Edits to a minibinder against a Streptomyces putative restriction endonuclease domain

The target was a putative restriction endonuclease domain-containing protein from Streptomyces.

Target sequence: MNVTGEARLFIPDIAVVDRAAVPRGTLAAPLDAALLLGEIVSPFNRAADRILKPALYAQAKVPAYWRVEMEPDLCVVVHELDGDTYREAAAITGKASVDVAGEFTVELDLDAVRRELEG

Starting binder: MRFRLRIVNPEKLRRMSEEEVRRYLERRFPGLDFEVRIDPEGNIAVLAYPEEPGPRDLYVFASLRGNRPEFLILVPER

Predicted structure:
């Protein structure tokens, strides 16, 4: 689901959710069904949104939150839920295999991703 | 289950209809089905899921907001 909350639309840049939580005919799921939420940092993001969104995700007990920084270098900052807040578990700039909540892994090759954008 | 992070340059997508975006993504990322919505402001939301059912299917959402130069998506490792 790319949308949370009925009064405001919170559209994460990336989400991985349980299939069972996605109602037929909609692109909507409860926030607490997400296993991973990711946000790309840009000049477009307000500072409050960068603080508010992770706090809401942690409150919903989403087990993993990624902050993706595109400049100066492509970097994936991996956060894991620790009680009611996130802790930074890794800051990845090259190759890594990242386990998410014991449910899946993501193979990162950030040099390859950067090259894919340029080609 | 394994995924890989991929990236799409969105300039072409902003001129496409929902159906055109879906077809483009299906060609680019074989093995996935996509549902695409474009809101009145032009933001693109994408739900991706494997064509092959698994014991625990996971859906991947990806979105493009505003004039961002990049669109990140997680795809299953082929």
């Amino acid at each position: 689901m790319n949308v949370t909350g009925e009064a405001r639309l919170f559209i994460p840049d990336i989400a991985v959710v349980d299939r069972a939580a996605v109602p037929r005919g909609t692109l909507a799921a409860p926030l607490d069904a997400a296993l991973l939420l990711g946000e790309i940092v840009s000049p477009f993001n307000r500072a409050a949104d960068r603080i508010l969104k992770p706090a809401l995700y942690a409150q919903a007990k989403v087990p993993a939150y990624w902050r993706v920084e595109m400049e100066p270098d492509l970097c994936v900052v991996v956060h894991e839920l620790d009680g009611d807040t996130y802790r930074e578990a890794a800051a990845i700039t090259g190759k890594a295999s990242v386990d998410v909540a014991g449910e899946f892994t993501v193979e990162l090759d950030l040099d390859a991703v950067r090259r894919e954008l340029e080609g | 289950m394994r995924f890989r992070l991929r990236i799409v340059n969105p300039e072409k997508l902003r001129r496409m209809s929902e159906e055109e975006v879906r077809r483009y993504l299906e060609r680019r990322f074989p093995g996935l089905d996509f549902e695409v919505r474009i809101d009145p402001e032009g933001n693109i939301a994408v739900l991706a899921y494997p064509e092959e059912p698994g014991p625990r299917d996971l859906y991947v959402f990806a979105s493009l907001r505003g004039n961002r130069p990049e669109f990140l998506i997680l795809v299953p490792e082929r």

All structures and effects on binding were predicted by computation, and none was checked by experiment.

The first step made the edit L58F in strand 4 of the binder, where Leu58 rested against the target's Val16, Leu35 and Phe104. The edit was predicted to strengthen binding. Phe58 kept those neighbors and added target Val17, while binder Met1 settled against target Phe104. The larger ring probably covered this hydrophobic patch more fully. This design became the template, the best so far and the basis for further edits.

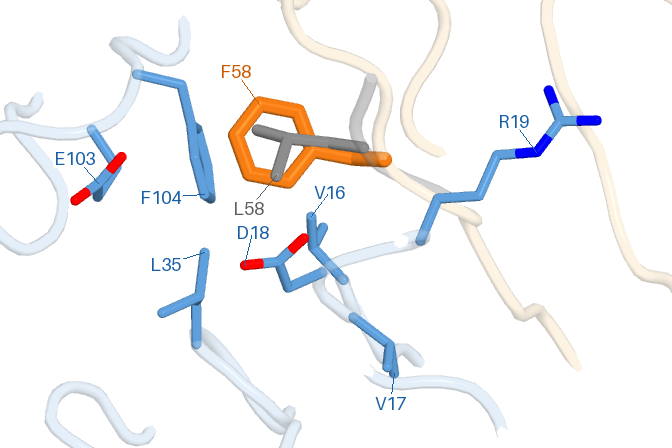
L58F, with the old side chain in gray, the new one in orange and target residues, including Val16, Val17, Leu35 and Phe104, in blue. Throughout, dashed lines are the polar contacts of just the one model drawn; some don't hold up in repeat predictions, and the text doesn't count them.

Step 2, E35K, reversed the charge of a strand 2 glutamate that only grazed target Leu27. The variant ranked about level with the template and was not kept. Lys35 lay against target Gly25, and elsewhere the backbone of binder Ile7 gained a hydrogen bond to target Glu116, apparently to little effect.

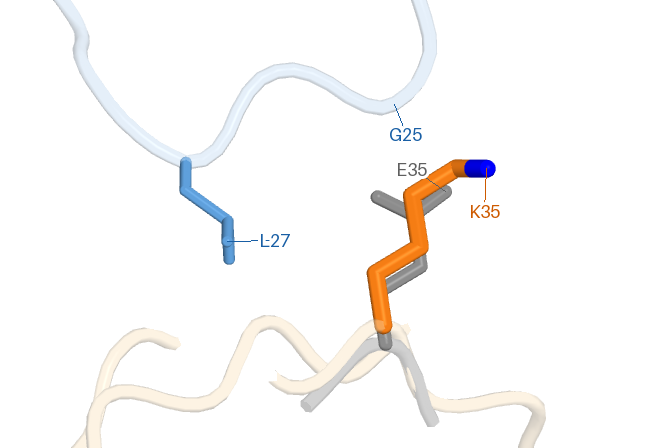
E35K beside target Gly25 and Leu27.

In step 3, L74M replaced a strand 5 leucine that touched target Ile14 and Val106. Predicted affinity decreased, so leucine stayed. Met74 kept both partners and also reached target Val16 and Trp66, while binder Leu5 lost contact with target Val113. Touching more residues did not mean a better fit, perhaps because this site suited a compact, branched side chain more than a long, flexible one.

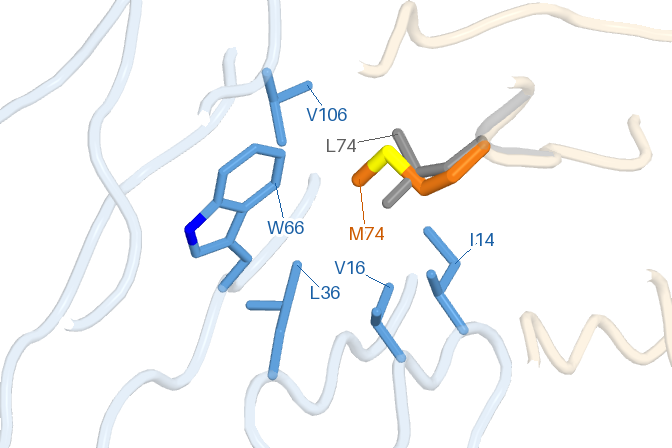
L74M among target Ile14, Val16, Leu36, Trp66 and Val106.

Step 4 introduced A45H in strand 3, where alanine had no consistent contact with the target. Predicted binding was essentially unchanged, and the template stood. His45 formed a hydrogen bond to the backbone of target Met1 and leaned on target Ile11, but binder Ser63 lost its hydrogen bond to the backbone of target Pro12. The gains and the loss may have offset each other.

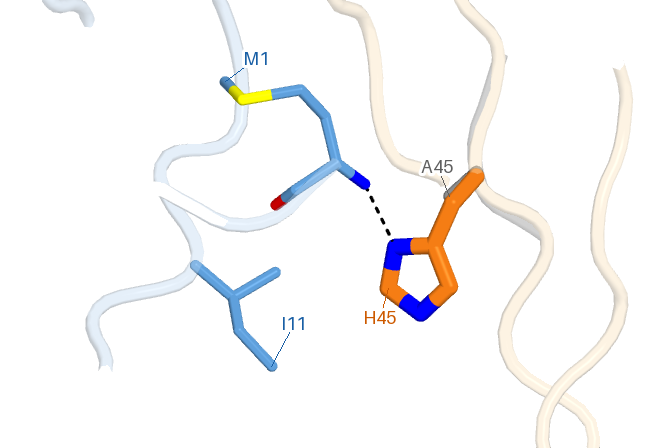
A45H with target Met1 and Ile11.

Step 5, V60A, shortened a strand 4 residue that had only brushed target Ala15 and Val16. The variant ranked better and became the template, now carrying L58F/V60A. Ala60 itself made only a glancing contact with Ala15. Nearby, binder Phe58 gained contacts with target Asp18 and Glu103, and binder Phe3 reached target Val16, while binder Met1 and Leu5 lost their packing against target Phe104 and Val113, respectively. The smaller side chain may have let its aromatic neighbors settle more closely, since its own contacts did not explain the gain.

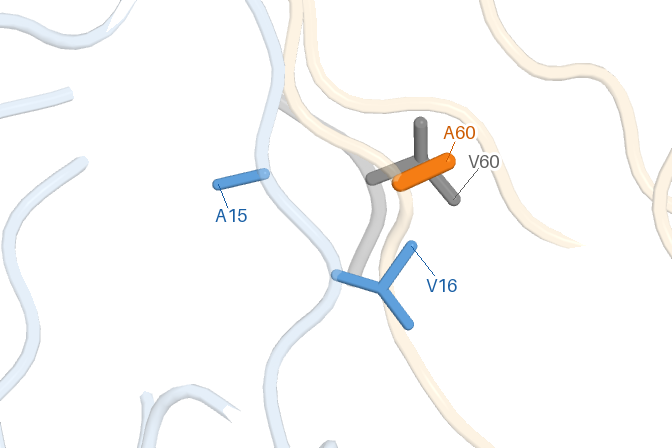
V60A next to target Ala15 and Val16.

Step 6 tried S63T further along strand 4, where serine paired its backbone with target Asp13 and hydrogen-bonded to the backbone of target Pro12. By the model, the variant was about as likely to bind as the template, and it was set aside. Thr63 preserved those bonds and added contact with target Ile11, while binder Phe61 shifted from target Ile11 and Pro12 toward Val17 and Leu27. Keeping the hydroxyl probably made the exchange easy to tolerate.

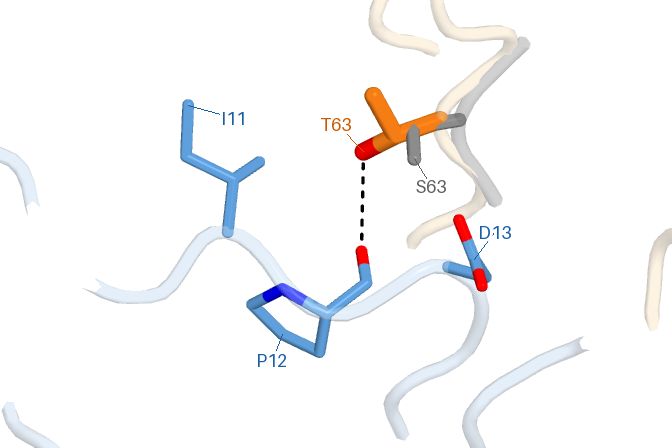
S63T alongside target Ile11, Pro12 and Asp13.

In step 7, L74R put arginine in place of the strand 5 leucine, which in this template lay against target Ile14. The variant ranked far worse and was dropped. It could not be placed on the target with confidence, so no new contacts could be assigned. A long, charged side chain was probably a poor match for these nonpolar surroundings, where even methionine had fared worse than leucine.

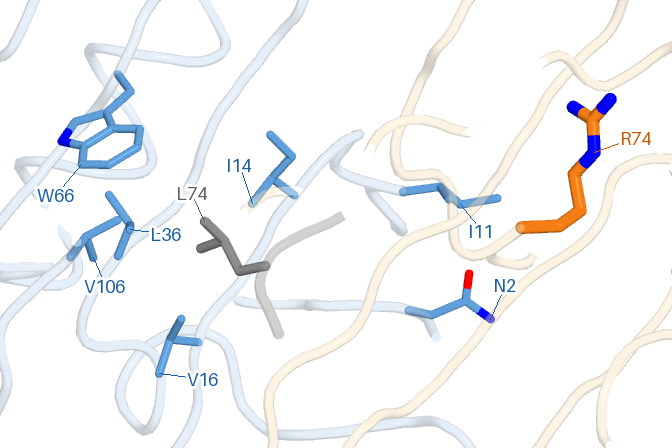
L74R overlaid on the template's pose, with target residues including Ile14, Val16, Leu36, Trp66 and Val106.

Step 8, P53L, changed a loop proline that had no lasting contact with the target. The result was expected to be a weaker binder, and proline was retained. Leu53 lay against target Arg19, while binder Asp57 lost both its packing and its salt bridge with that arginine. Leucine may have displaced a more useful partner, or removing the rigid proline may have loosened the loop leading into strand 4.

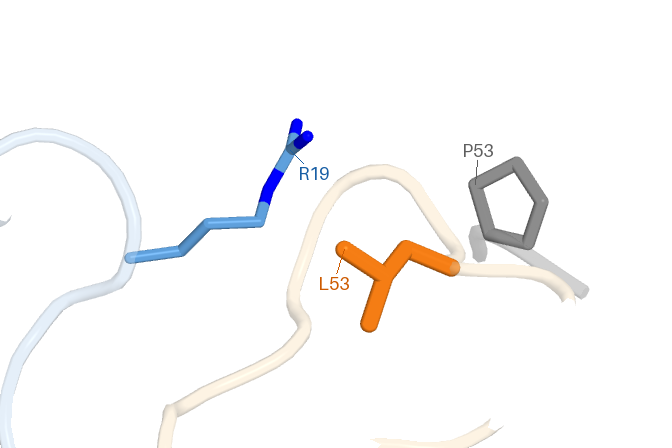
P53L near target Arg19.

Step 9 returned to strand 2 with E35N, where Glu35 skimmed target Thr26 and Leu27. Predicted affinity held steady, and the edit was not adopted. Asn35 made a hydrogen bond to the backbone of target Gly25. With acidic, basic and neutral side chains all ranking alike, this position seemed to contribute little.

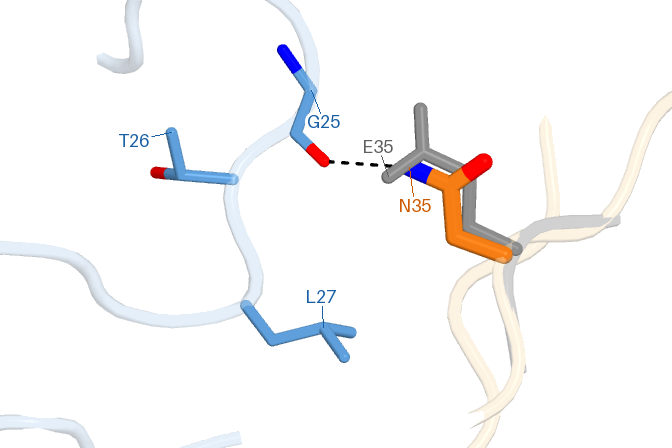
E35N with target Gly25, Thr26 and Leu27.

Step 10 made the edit F58E in strand 4, where the ring touched target Val16, Val17, Asp18, Leu35, Glu103 and Phe104. This was predicted to weaken binding greatly, and phenylalanine stayed. Glu58 lost all of that packing, sat near the like-charged target Glu103, and took over the backbone hydrogen bond to target Arg19 from binder Asp57. Binder Arg56 also lost its salt bridges to target Asp18 and Glu103. Uncovering the hydrophobic patch and adding charge repulsion were the likely causes, and new contacts between strand 2 and target Arg24 and Gly25 did not compensate.

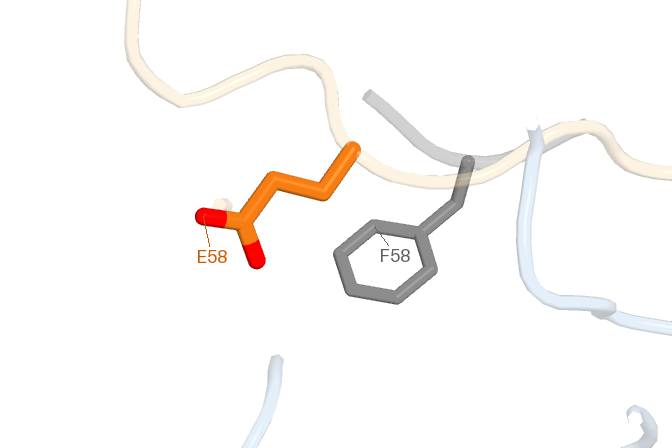
F58E with the earlier binder overlaid on the new pose, and no target residue near enough to be drawn.

In step 11, P10A replaced a helix 1 proline that made no regular contact with the target. The ranking hardly moved, so the template remained. Ala10 found no target partner either, which probably explained the tolerance, although elsewhere binder Arg68 gained packing against target Ile40.

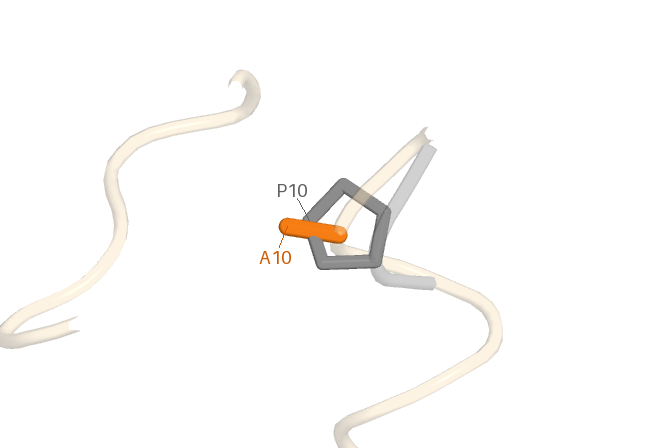
P10A, with no target residue near enough to be drawn.

Step 12 introduced F3I in strand 1. Phe3 lay against target Val16, Phe104 and Val106 and formed backbone hydrogen bonds with target Thr105 and Glu107. The variant was expected to bind about as well as the template and was not carried forward. Ile3 reproduced all of these contacts, suggesting that an aromatic ring was not required here.

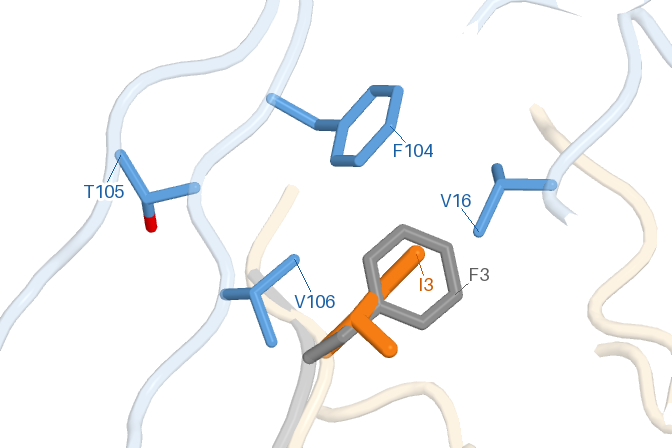
F3I among target Val16, Phe104, Thr105 and Val106.

Step 13, F3M, put methionine in place of the same ring, with its contacts to target Val16, Phe104 and Val106. There was no appreciable change in predicted affinity, and Phe3 remained. Met3 gave up Val106 but held the other packing and the backbone bonds, which apparently sufficed.

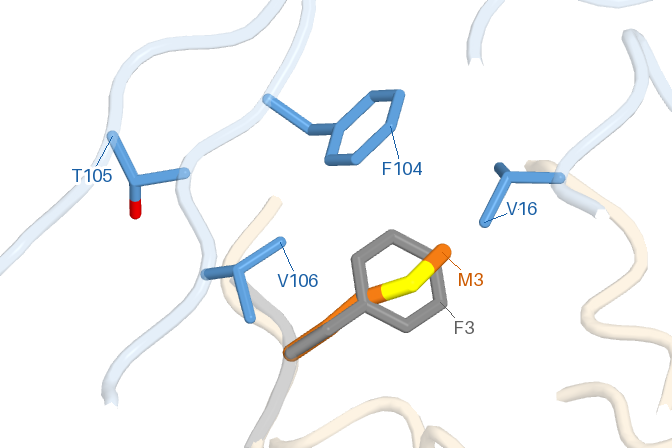
F3M with target Val16, Phe104, Thr105 and Val106.

In step 14, F61L altered a strand 4 residue that covered target Ile11, Pro12 and Ala15 and paired its backbone with Ala15. By the model, the variant was less likely to bind, and it was discarded. Leu61 kept the backbone pairing and touched target Ala15 and Val17, but no longer reached Ile11 or Pro12. The broad ring probably covered this surface better, and new hydrogen bonds from binder Arg37 and Tyr49 to target Gly25 and Arg24, respectively, did not make up the difference.

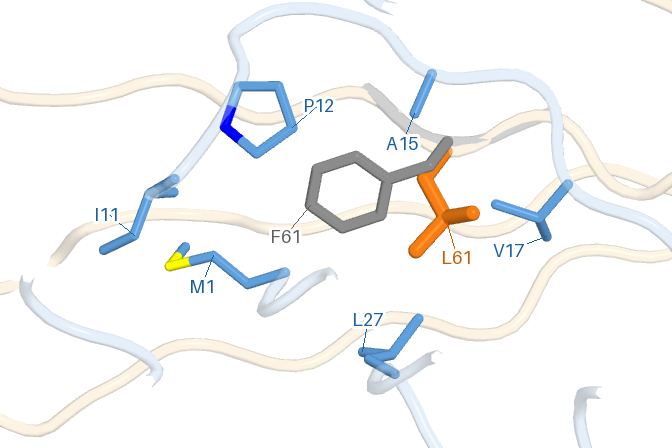
F61L with target residues including Ile11, Pro12, Ala15 and Val17.

Step 15 tried Y59Q, also in strand 4. Tyr59 paired its backbone with target Val17 and rested on target Val17, Arg19 and Val22. The variant ranked on a par with the template, which was retained. Gln59 kept the backbone bond and the Arg19 contact. Binder Arg56 lost its salt bridges to target Asp18 and Glu103 and came near target Arg19 and Arg24. These changes looked unfavorable, so the contacts did not readily explain the tie; the backbone pairing may have mattered more than the ring or those bridges.

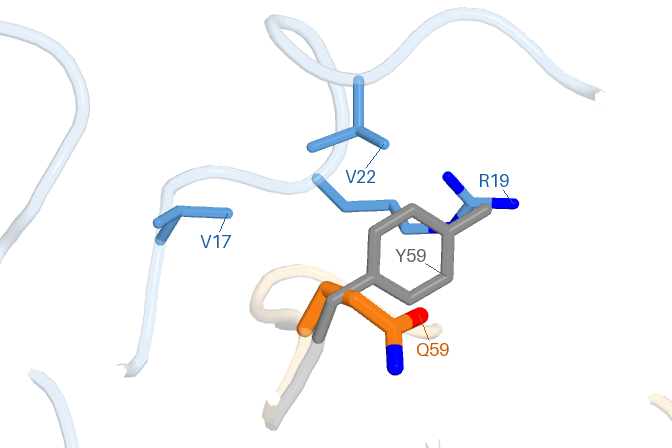
Y59Q beside target Val17, Arg19 and Val22.

Step 16, R6K, exchanged a strand 1 arginine that formed a salt bridge with target Glu116. The edit was predicted neither to strengthen nor to weaken binding noticeably, and it was left out. Lys6 had no stable target contact, and binder Leu5 lost its backbone bond to target Glu107. The bridge seemed dispensable, possibly because binder Arg28 also paired with Glu116.

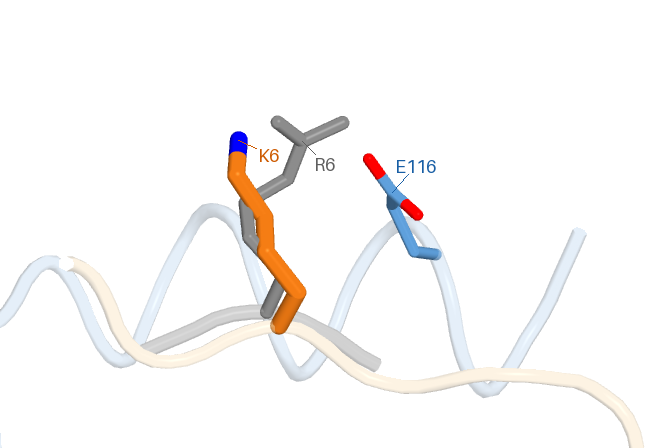
R6K near target Glu116.

Step 17 made the edit F3L, again replacing the strand 1 ring that met target Val16, Phe104 and Val106. Predicted affinity stayed much the same, and the template was unchanged. Leu3 packed only against Phe104 but preserved the backbone bonds to target Thr105 and Glu107. Every residue tried here shared those features, which were probably the main contribution of this position.

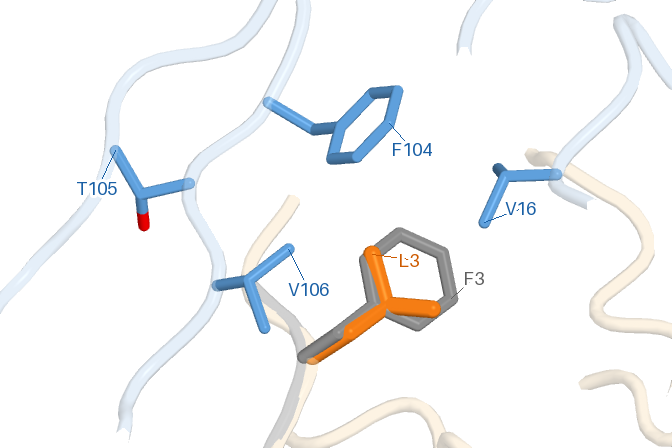
F3L alongside target Val16, Phe104, Thr105 and Val106.

In step 18, R37I replaced a strand 2 arginine that leaned on target Leu27. The variant ranked no better or worse to any clear degree and was not taken up. Ile37 touched the same leucine, suggesting that the contact relied on the hydrocarbon part of the side chain and did not need a charge.

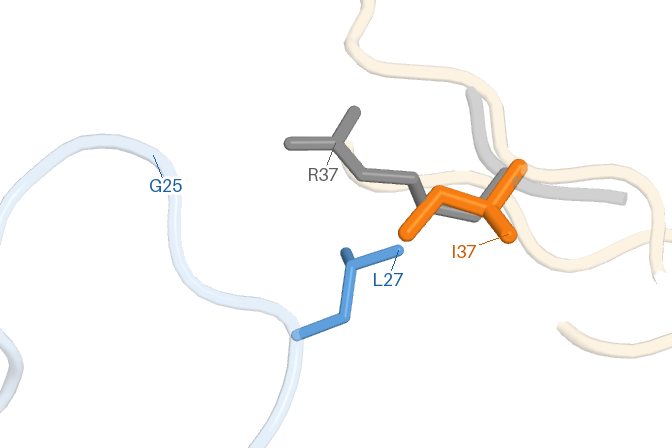
R37I with target Gly25 and Leu27.

The best design overall was L58F/V60A, which ranked better than the starting binder and had a confidently predicted interface.

Final binder: MRFRLRIVNPEKLRRMSEEEVRRYLERRFPGLDFEVRIDPEGNIAVLAYPEEPGPRDFYAFASLRGNRPEFLILVPER

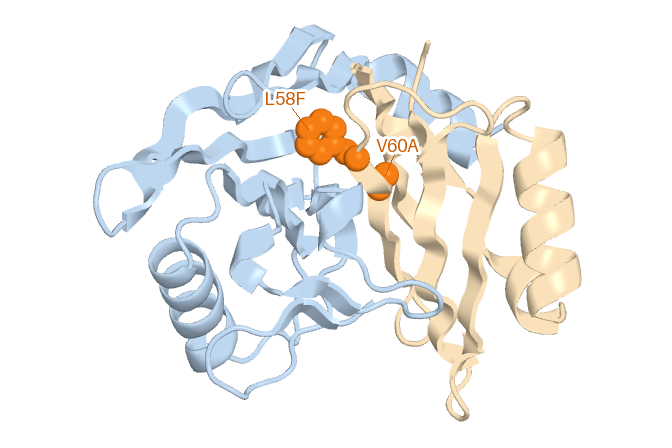
The whole final complex, with the target in pale blue, the binder in pale orange and the side chains changed by L58F/V60A as orange spheres.

The predictions favored a binder that paired strand 4 with the target backbone at Asp13, Ala15 and Val17, and strand 1 with target Thr105 and Glu107. On that framework, they preferred phenylalanine at binder position 58, over the patch formed by target Val16, Leu35 and Phe104, and again at position 61, over target Ile11, Pro12 and Ala15. Between these rings, a small alanine did better than valine at position 60. Leucine was the best residue tried at position 74, against target Ile14, while position 3 accepted each of the sizable hydrophobic side chains tried.

Above all, the predictions argued against charged residues at the hydrophobic sites, as with glutamate at binder position 58 and arginine at 74. They also disfavored methionine at 74, leucine at 61, and leucine in place of binder Pro53, which cost binder Asp57 its salt bridge to target Arg19. The edits at binder positions 6, 10, 35, 37, 45, 59 and 63 were tolerated but brought no predicted gain, even when they added a hydrogen bond or a packing contact.